Substitutions in an antibody Fv modelled against CbpM

The target is the alphaproteobacterial chaperone modulatory protein CbpM: MARTLAEVVATTEVAENDVVAWVEQRWVLPSEQDDQWLFDDADVARVSLIQELREDMDVNDDAMPVVLKLLDQVYGLRAALQEMQEAVQSLPEEHRQALQDRVQDVLRRHGQG

The starting Fv is: VH: QVQLQESGPGLVKPSETLSLTCTVSGFSRPVKRIHWVRQAPGKGLEWLGVIRSSGKTLYNTPFTSRLTISVDTSKNQFSLKLSSVTAADTAVYYCARYLKLENDHWGQGTLVTVSS VL: EIVLTQSPDFQSVTPKEKVTITCRASQSVDGDYHWYQQKPDQSPKLLIKHTLILESGIPSRFSGSGSGTDFTLTINSLEAEDAATYYCQQSFAGRYTFGQGTKLEIK

Structure prediction before any mutation:
Amino acid sequence: MARTLAEVVATTEVAENDVVAWVEQRWVLPSEQDDQWLFDDADVARVSLIQELREDMDVNDDAMPVVLKLLDQVYGLRAALQEMQEAVQSLPEEHRQALQDRVQDVLRRHGQG
Amino acid sequence: QVQLQESGPGLVKPSETLSLTCTVSGFSRPVKRIHWVRQAPGKGLEWLGVIRSSGKTLYNTPFTSRLTISVDTSKNQFSLKLSSVTAADTAVYYCARYLKLENDHWGQGTLVTVSS
Amino acid sequence: EIVLTQSPDFQSVTPKEKVTITCRASQSVDGDYHWYQQKPDQSPKLLIKHTLILESGIPSRFSGSGSGTDFTLTINSLEAEDAATYYCQQSFAGRYTFGQGTKLEIK
């Protein structure tokens, strides 16, 4: 679902000037059609995330791109692991269980910190 | 210790305004965002809305006309007011702090009964 | 406004069995979904913050998966203490909704 800037502002209650600044800083990367930005669902979620990082976690403008980069890497890794788990589901039961147990063990070790 | 605690009258008459306070303590940083959630007896959880420290709010659509959420930053207190209540508004009301990147904290909840 | 529909509404389960609860969103929530456990007379307890973080102290038998509009909670070896009501939740664009709940009971 694609949204205009005005729709993003209404949906998220983030100030328009802030959203504009974040696009100009490339913290949010909407598509562009006819000189108008179009925000997909991922873009809207990112606008909301940046607002929480600034307001509730006191992430300043210098740190924001670093934090967003790290989060993108975490999301990428989680997506890759989920793809592997889904591929494992197509294996014979005996092989599937052994691999799935190992993946879960790895996730537990890193989720414990 | 981190604590959220709801308080207010347990009984409210129909057509009147339900008013609750959430008092927040024990966090290492100022709490700037509080959610309100309710649960009617035997029913599921229903998100009511959220307030940010700026005073900006987002309300669940069915409550837009009746709900007011506010904050008194000098007292670390968040308030909920629901006008024109009916028996359908009888519920346990929770305040909660949750963010995308942090652990949740919930109050114990307070039962509000709407009855004449 | 995003509606979350859980399945099943209720399930009676034997200990040590694998349990799967599903949640379907009326539109994509882009990984902004979570799972809560609620026992009688208690506040909800976050189990899985699917966007980023498994909550600390949650037993490893709980896991979550899913994408876009469909996501699941799995309990790989049910224990008696897991008898509770489970809710999915979405937080897309700073707005929140809960699924209707799934009650698990022990046979």

The site is largely helical and rich in acidic residues. VH brings basic side chains to CbpM's Glu13, Glu55, Asp56 and Asp58 and a leucine to its Met57 and Leu71, while VL lies against its Asp41 to Ala45 stretch and reaches its Tyr75, Arg78 and Gln82. From here on, antibody residues carry VH or VL and unprefixed residues belong to CbpM, with each chain numbered sequentially.

All structures and binding outcomes here come from computation rather than experiment. Each step modifies the template, the best design so far.

We begin with VL Ala93Met, at an alanine that grazes Thr11, Thr12, Val44 and Ser48. Against the template, its predicted binding is judged worse. The methionine rests on Arg3, Thr11 and Val44, but VH Arg33 loses its salt bridge to Glu55 and VH Arg52 its hydrogen bond to Glu13. The extra bulk may disturb how VH sits.

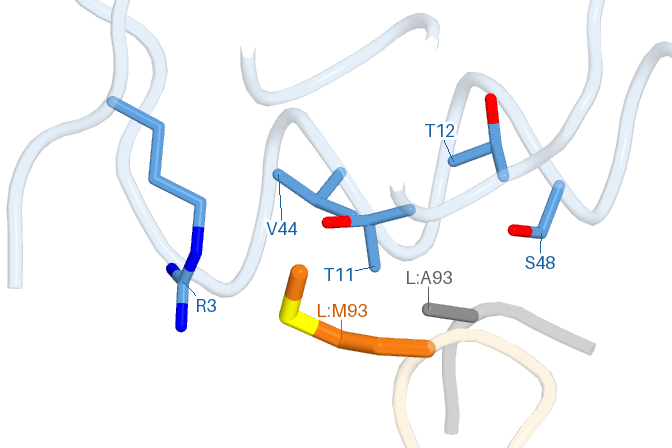
VL Ala93Met, with the old side chain gray, the new one orange, and CbpM's Arg3, Thr11, Thr12, Val44 and Ser48 blue. Here and below, any dashes link polar atoms that lie close in one sampled model; the text counts only contacts that most of the models share.

Next, VL Asp32Gly is paired with VL Phe92Ile. The aspartate skims Ala45, and the ring covers Asp41, Val44 and Ala45. Predicted binding deteriorates. No reliable complex emerges, so we cannot inspect new contacts or separate the effects.

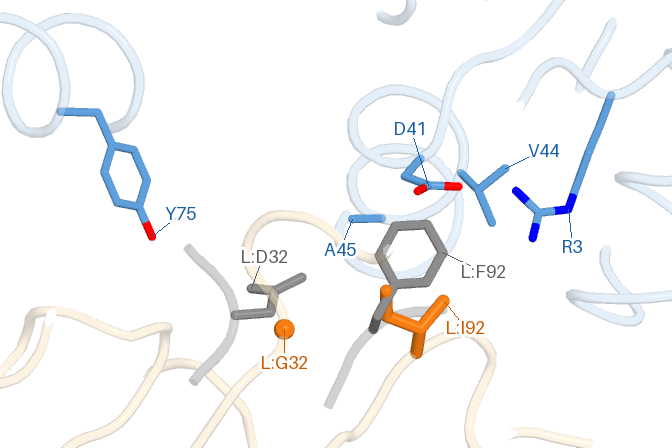
VL Phe92Ile and VL Asp32Gly, with Arg3, Asp41, Val44, Ala45 and Tyr75.

VL Asp30Ile and VL Leu52Asp replace an aspartate lying against Ala42 and a leucine just reaching Arg78. Together they do not appreciably alter computed binding, and the template stays. The isoleucine meets Asp41 and the new aspartate forms a salt bridge with Arg78, gains perhaps offset by lost packing at Glu52 and Ala45.

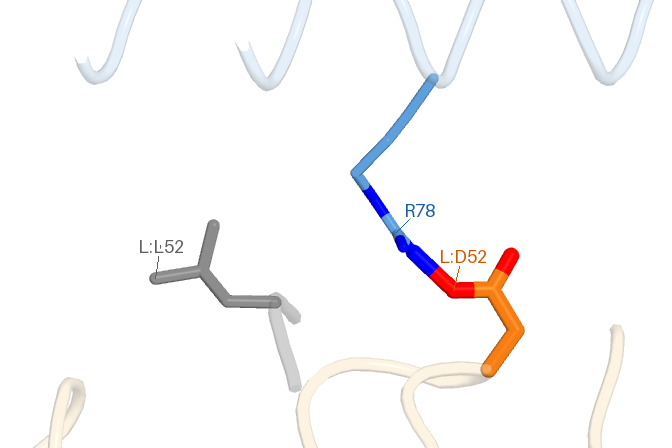
VL Leu52Asp beside Arg78, with the old binder laid onto the new pose.

VH Lys32His comes with VL Ala93Ile, changing the lysine paired with Asp58 and the alanine near Val44. Modelled binding falls far below the template's, with no dependable pose. Losing the charge pair could matter, as could crowding at VL 93, which would fit the methionine result.

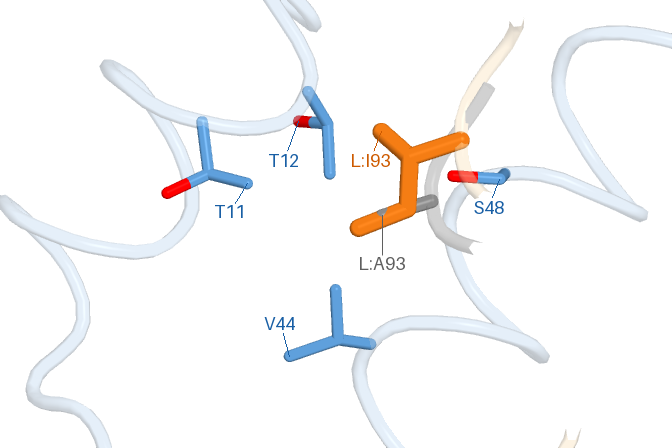
VL Ala93Ile among Thr11, Thr12, Val44 and Ser48.

VL Val29Gln alters a residue with no persistent contact with CbpM. Its predicted binding is judged about equivalent, so the starting Fv remains the template. The glutamine only brushes Asp41, and the contacts lost elsewhere, including the bridge from VH Arg33 to Glu55, seem to cost little.

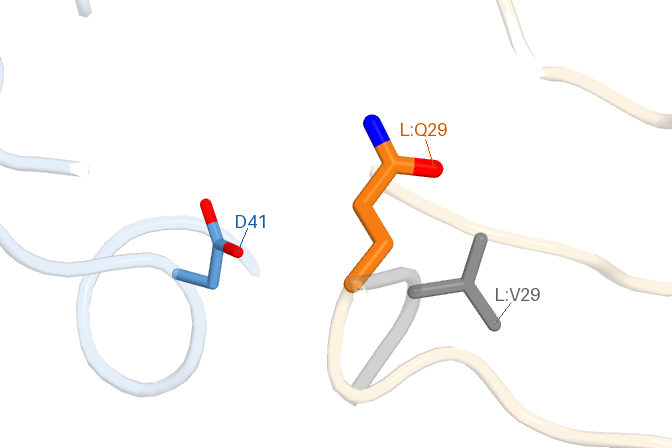
VL Val29Gln beside Asp41.

VH Asn103Thr changes a CDR-H3 residue that also has no steady partner. Predicted binding improves, and this variant becomes the template. The threonine makes no lasting contact either, but VH Arg33 gains a hydrogen bond to Gln51 and VL Phe92 trades Ala45 for Arg3. An indirect effect on loop shape is plausible, though the contacts do not settle it.

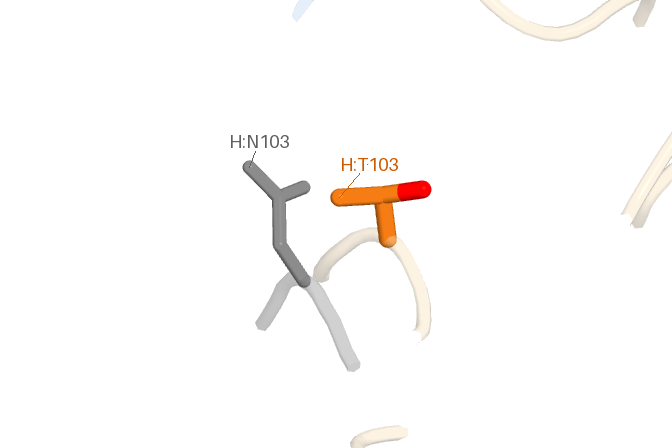
VH Asn103Thr, with no CbpM residue close enough to draw.

VH Arg52Ser replaces an arginine that hydrogen-bonds to Gln51 and the Glu13 backbone and pairs with Glu55. The substitution reduces modelled binding. Serine holds none of these partners, and VH Arg33 lets go of Gln51. It is probably too short to offer anything in exchange.

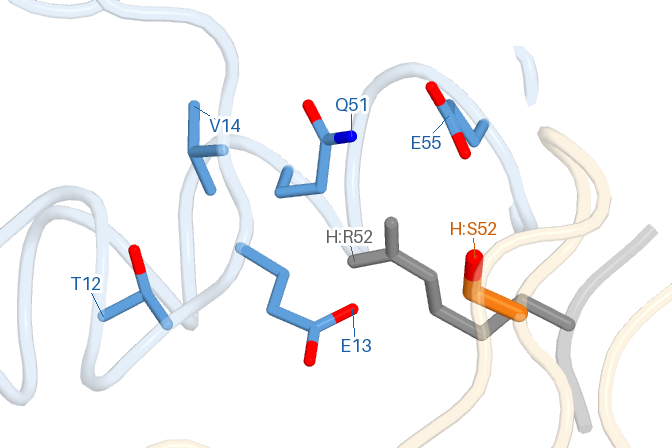
VH Arg52Ser, with Thr12, Glu13, Val14, Gln51 and Glu55.

VH Leu101Asp changes the CDR-H3 leucine nestled against Met57 and Leu71. Predicted binding drops sharply versus the template, and the Fv cannot be placed with confidence. The likely cause is lost hydrophobic packing, compounded by the cost of stripping water from a carboxylate.

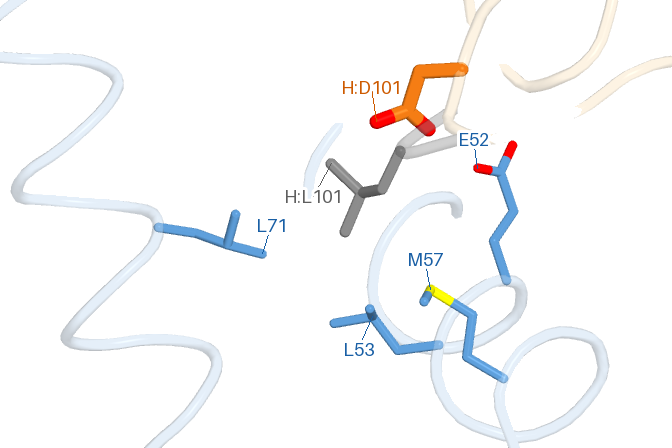
VH Leu101Asp, with Glu52, Leu53, Met57 and Leu71.

The next step combines VL Leu52Val and VL Phe92Ile. In this template the leucine touches Gln82 and bonds through its backbone to Gln104, while the ring meets Arg3, Asp41 and Val44. Computed binding is judged far worse, with no trustworthy pose. These shorter, beta-branched side chains may fit poorly, but neither is tested alone.

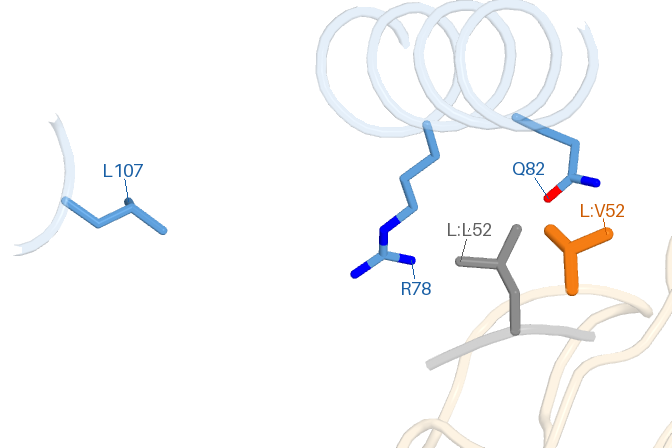
VL Leu52Val, with Arg78, Gln82 and Leu107.

VL Val29Ile and VL Asp30Pro change neighbours at Asp41, which the valine grazes and the aspartate holds by packing and a backbone hydrogen bond. Predicted binding remains comparable, and neither is kept. Both new side chains lean on Asp41, and the proline also reaches Ala42. This part of CDR-L1 appears tolerant of varied chemistry.

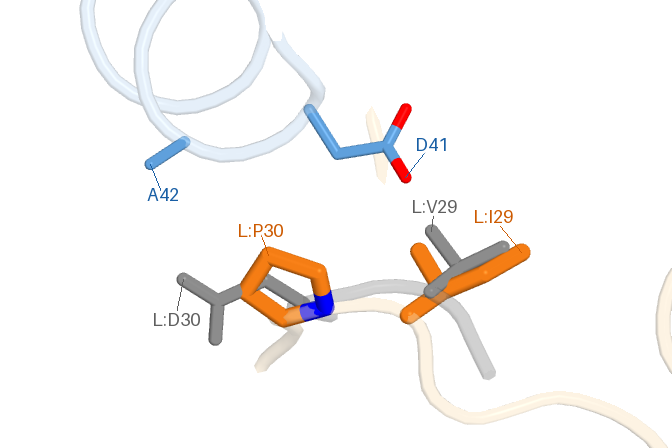
VL Asp30Pro and VL Val29Ile beside Asp41 and Ala42.

VL Phe92Leu changes only the ring lying across Arg3, Asp41 and Val44. It weakens predicted binding. The leucine contacts Ala45 instead, and VL Asp30 and VL His50 lose their packing against Asp41 and Arg78, respectively. A broad aromatic face probably covers this surface better, consistent with both isoleucine variants at VL 92.

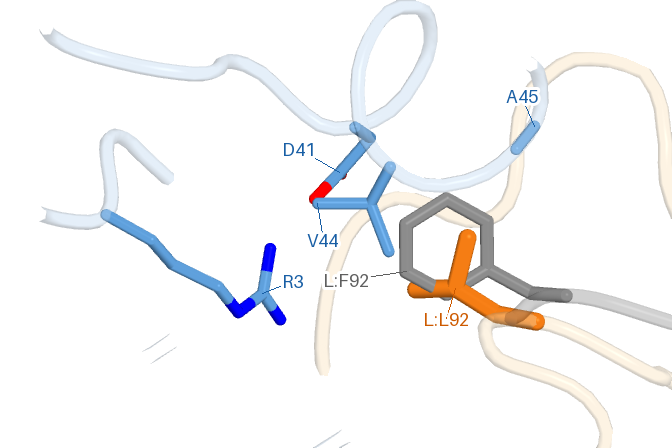
VL Phe92Leu, with Arg3, Asp41, Val44 and Ala45.

VH Leu58Tyr replaces a leucine resting on Glu13. Modelled binding declines versus the template. The tyrosine hardly engages Glu13, and VH Arg52 loses its bond to that residue's backbone. Despite some new packing elsewhere, the larger ring seems to fit less well beside this CbpM loop.

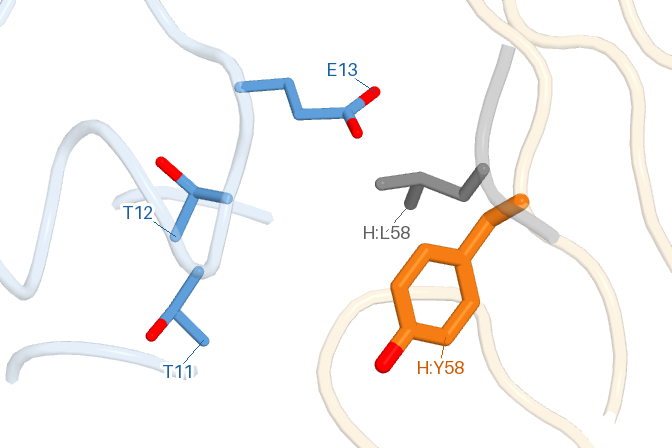
VH Leu58Tyr, with Thr11, Thr12 and Glu13.

VH Arg52Gly and VH Leu58Lys both alter partners of Glu13, the arginine also holding Gln51 and Glu55. Predicted binding is judged much worse, and no convincing complex forms. Lost side-chain contacts and a looser CDR-H2 are possible reasons, but the blame cannot be divided.

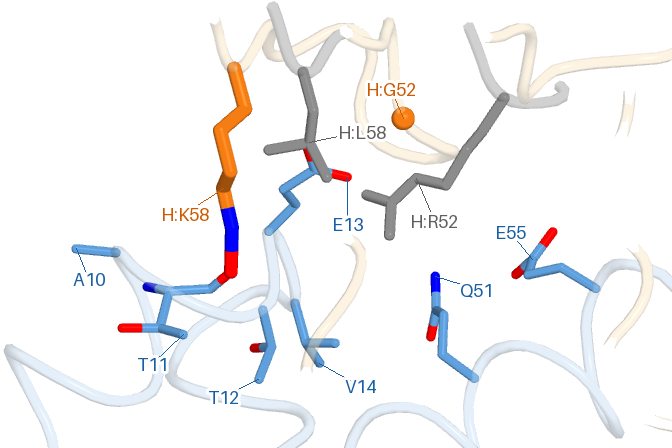
VH Leu58Lys and VH Arg52Gly, with Ala10 through Val14, Gln51 and Glu55.

VH Arg52Gln replaces the same arginine, alongside VH Glu102Met at a glutamate lightly touching Met57. Computed binding deteriorates severely. Glutamine cannot keep the salt bridge to Glu55, but with both changes together and no reliable pose, the cause stays open.

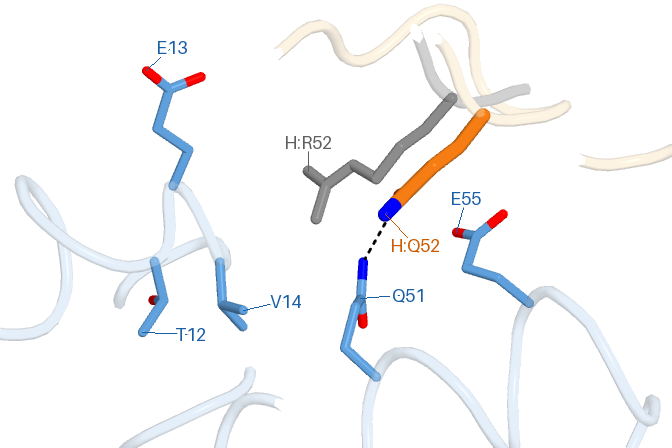
VH Arg52Gln, with Thr12, Glu13, Val14, Gln51 and Glu55.

VH Leu101Gly returns to the leucine against Met57 and Leu71. It greatly reduces predicted binding and leaves the pose uncertain. Since glycine adds no charge, the missing hydrophobic side chain is the simplest explanation shared with the aspartate variant.

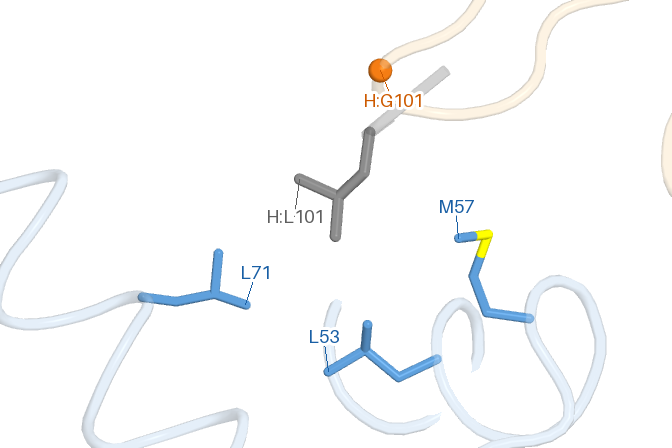
VH Leu101Gly, with Leu53, Met57 and Leu71.

VH Arg52Leu comes with VL Val29Gln, replacing the arginine bound to Glu13, Gln51 and Glu55 and the valine skimming Asp41. Predicted binding improves over the template, and both are carried forward. The leucine lightly touches Thr12, Glu13 and Gln51, and the glutamine brushes Asp41. VH Ser53 now meets Glu55 and hydrogen-bonds to Asp56, and VH Lys56 lies against Glu13, although VH Lys32 loses Asp58. Leucine may let CDR-H2 settle in a way that serine, glycine and glutamine do not. VL Val29Gln alone makes little difference, but that test uses an earlier template, so the credit stays with the pair.

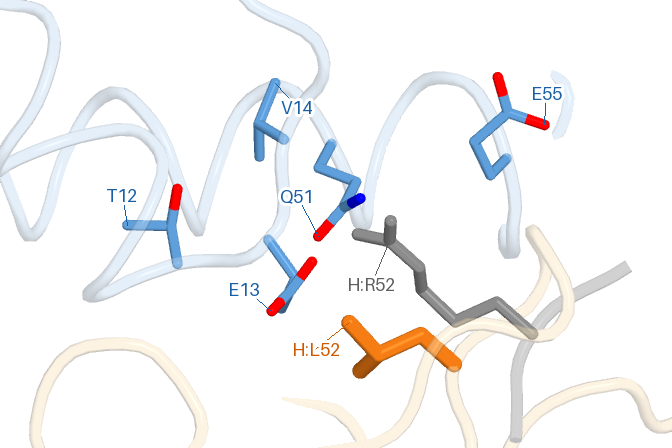
VH Arg52Leu, with Thr12, Glu13, Val14, Gln51 and Glu55.

VH Thr57Ala and VL Tyr96Leu replace a threonine at the fringe of Glu13 and a tyrosine without stable target contact. Predicted binding is judged better, and both join the template. Neither position gains contacts itself, but VH Arg97 forms a salt bridge with Asp56, VH Leu101 reaches Leu49, and the VL Gly94 backbone bonds to Ser48. Smaller side chains may let the neighbouring loops seat more closely, though either substitution could be responsible.

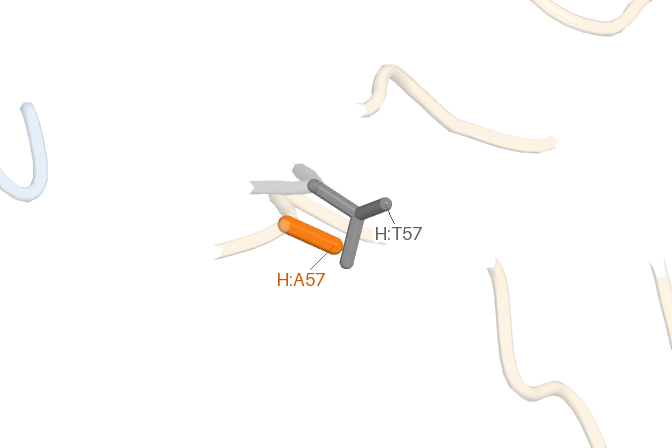
VH Thr57Ala, with no CbpM residue close enough to draw.

The best design carries VH Arg52Leu, VH Thr57Ala, VH Asn103Thr, VL Val29Gln and VL Tyr96Leu. Its interface is confidently modelled, and its predicted binding is far better than the starting Fv's.

Its sequence is: VH: QVQLQESGPGLVKPSETLSLTCTVSGFSRPVKRIHWVRQAPGKGLEWLGVILSSGKALYNTPFTSRLTISVDTSKNQFSLKLSSVTAADTAVYYCARYLKLETDHWGQGTLVTVSS VL: EIVLTQSPDFQSVTPKEKVTITCRASQSQDGDYHWYQQKPDQSPKLLIKHTLILESGIPSRFSGSGSGTDFTLTINSLEAEDAATYYCQQSFAGRLTFGQGTKLEIK

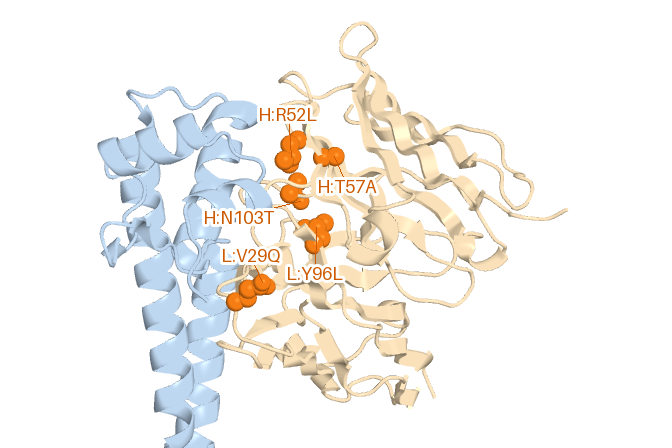
The whole final complex, with CbpM pale blue, the Fv pale orange, and side chains that differ from the start as orange spheres.

Against CbpM, then, the predictions favor hydrophobic anchors alongside charge pairing. They prefer leucine at VH 101 for the Leu49, Met57 and Leu71 patch, phenylalanine at VL 92 across Asp41, Val44 and Ala45, and leucine at VH 58 beside Glu13. In the final model VH Arg33 pairs with Glu52 and Asp56, and VH Arg97 with Asp56, though neither is varied here. VH 52 need not be charged, since leucine is favored there in company with VL Gln29. Residues with little direct contact also count, with threonine preferred at VH 103 and the smaller VH Ala57 and VL Leu96 preferred as a pair.

The predictions argue against aspartate or glycine at VH 101, aliphatic replacements at VL 92, bulk at VL 93, tyrosine at VH 58 and serine at VH 52. Glycine and glutamine at VH 52 are suspect too, though each is seen only with another substitution.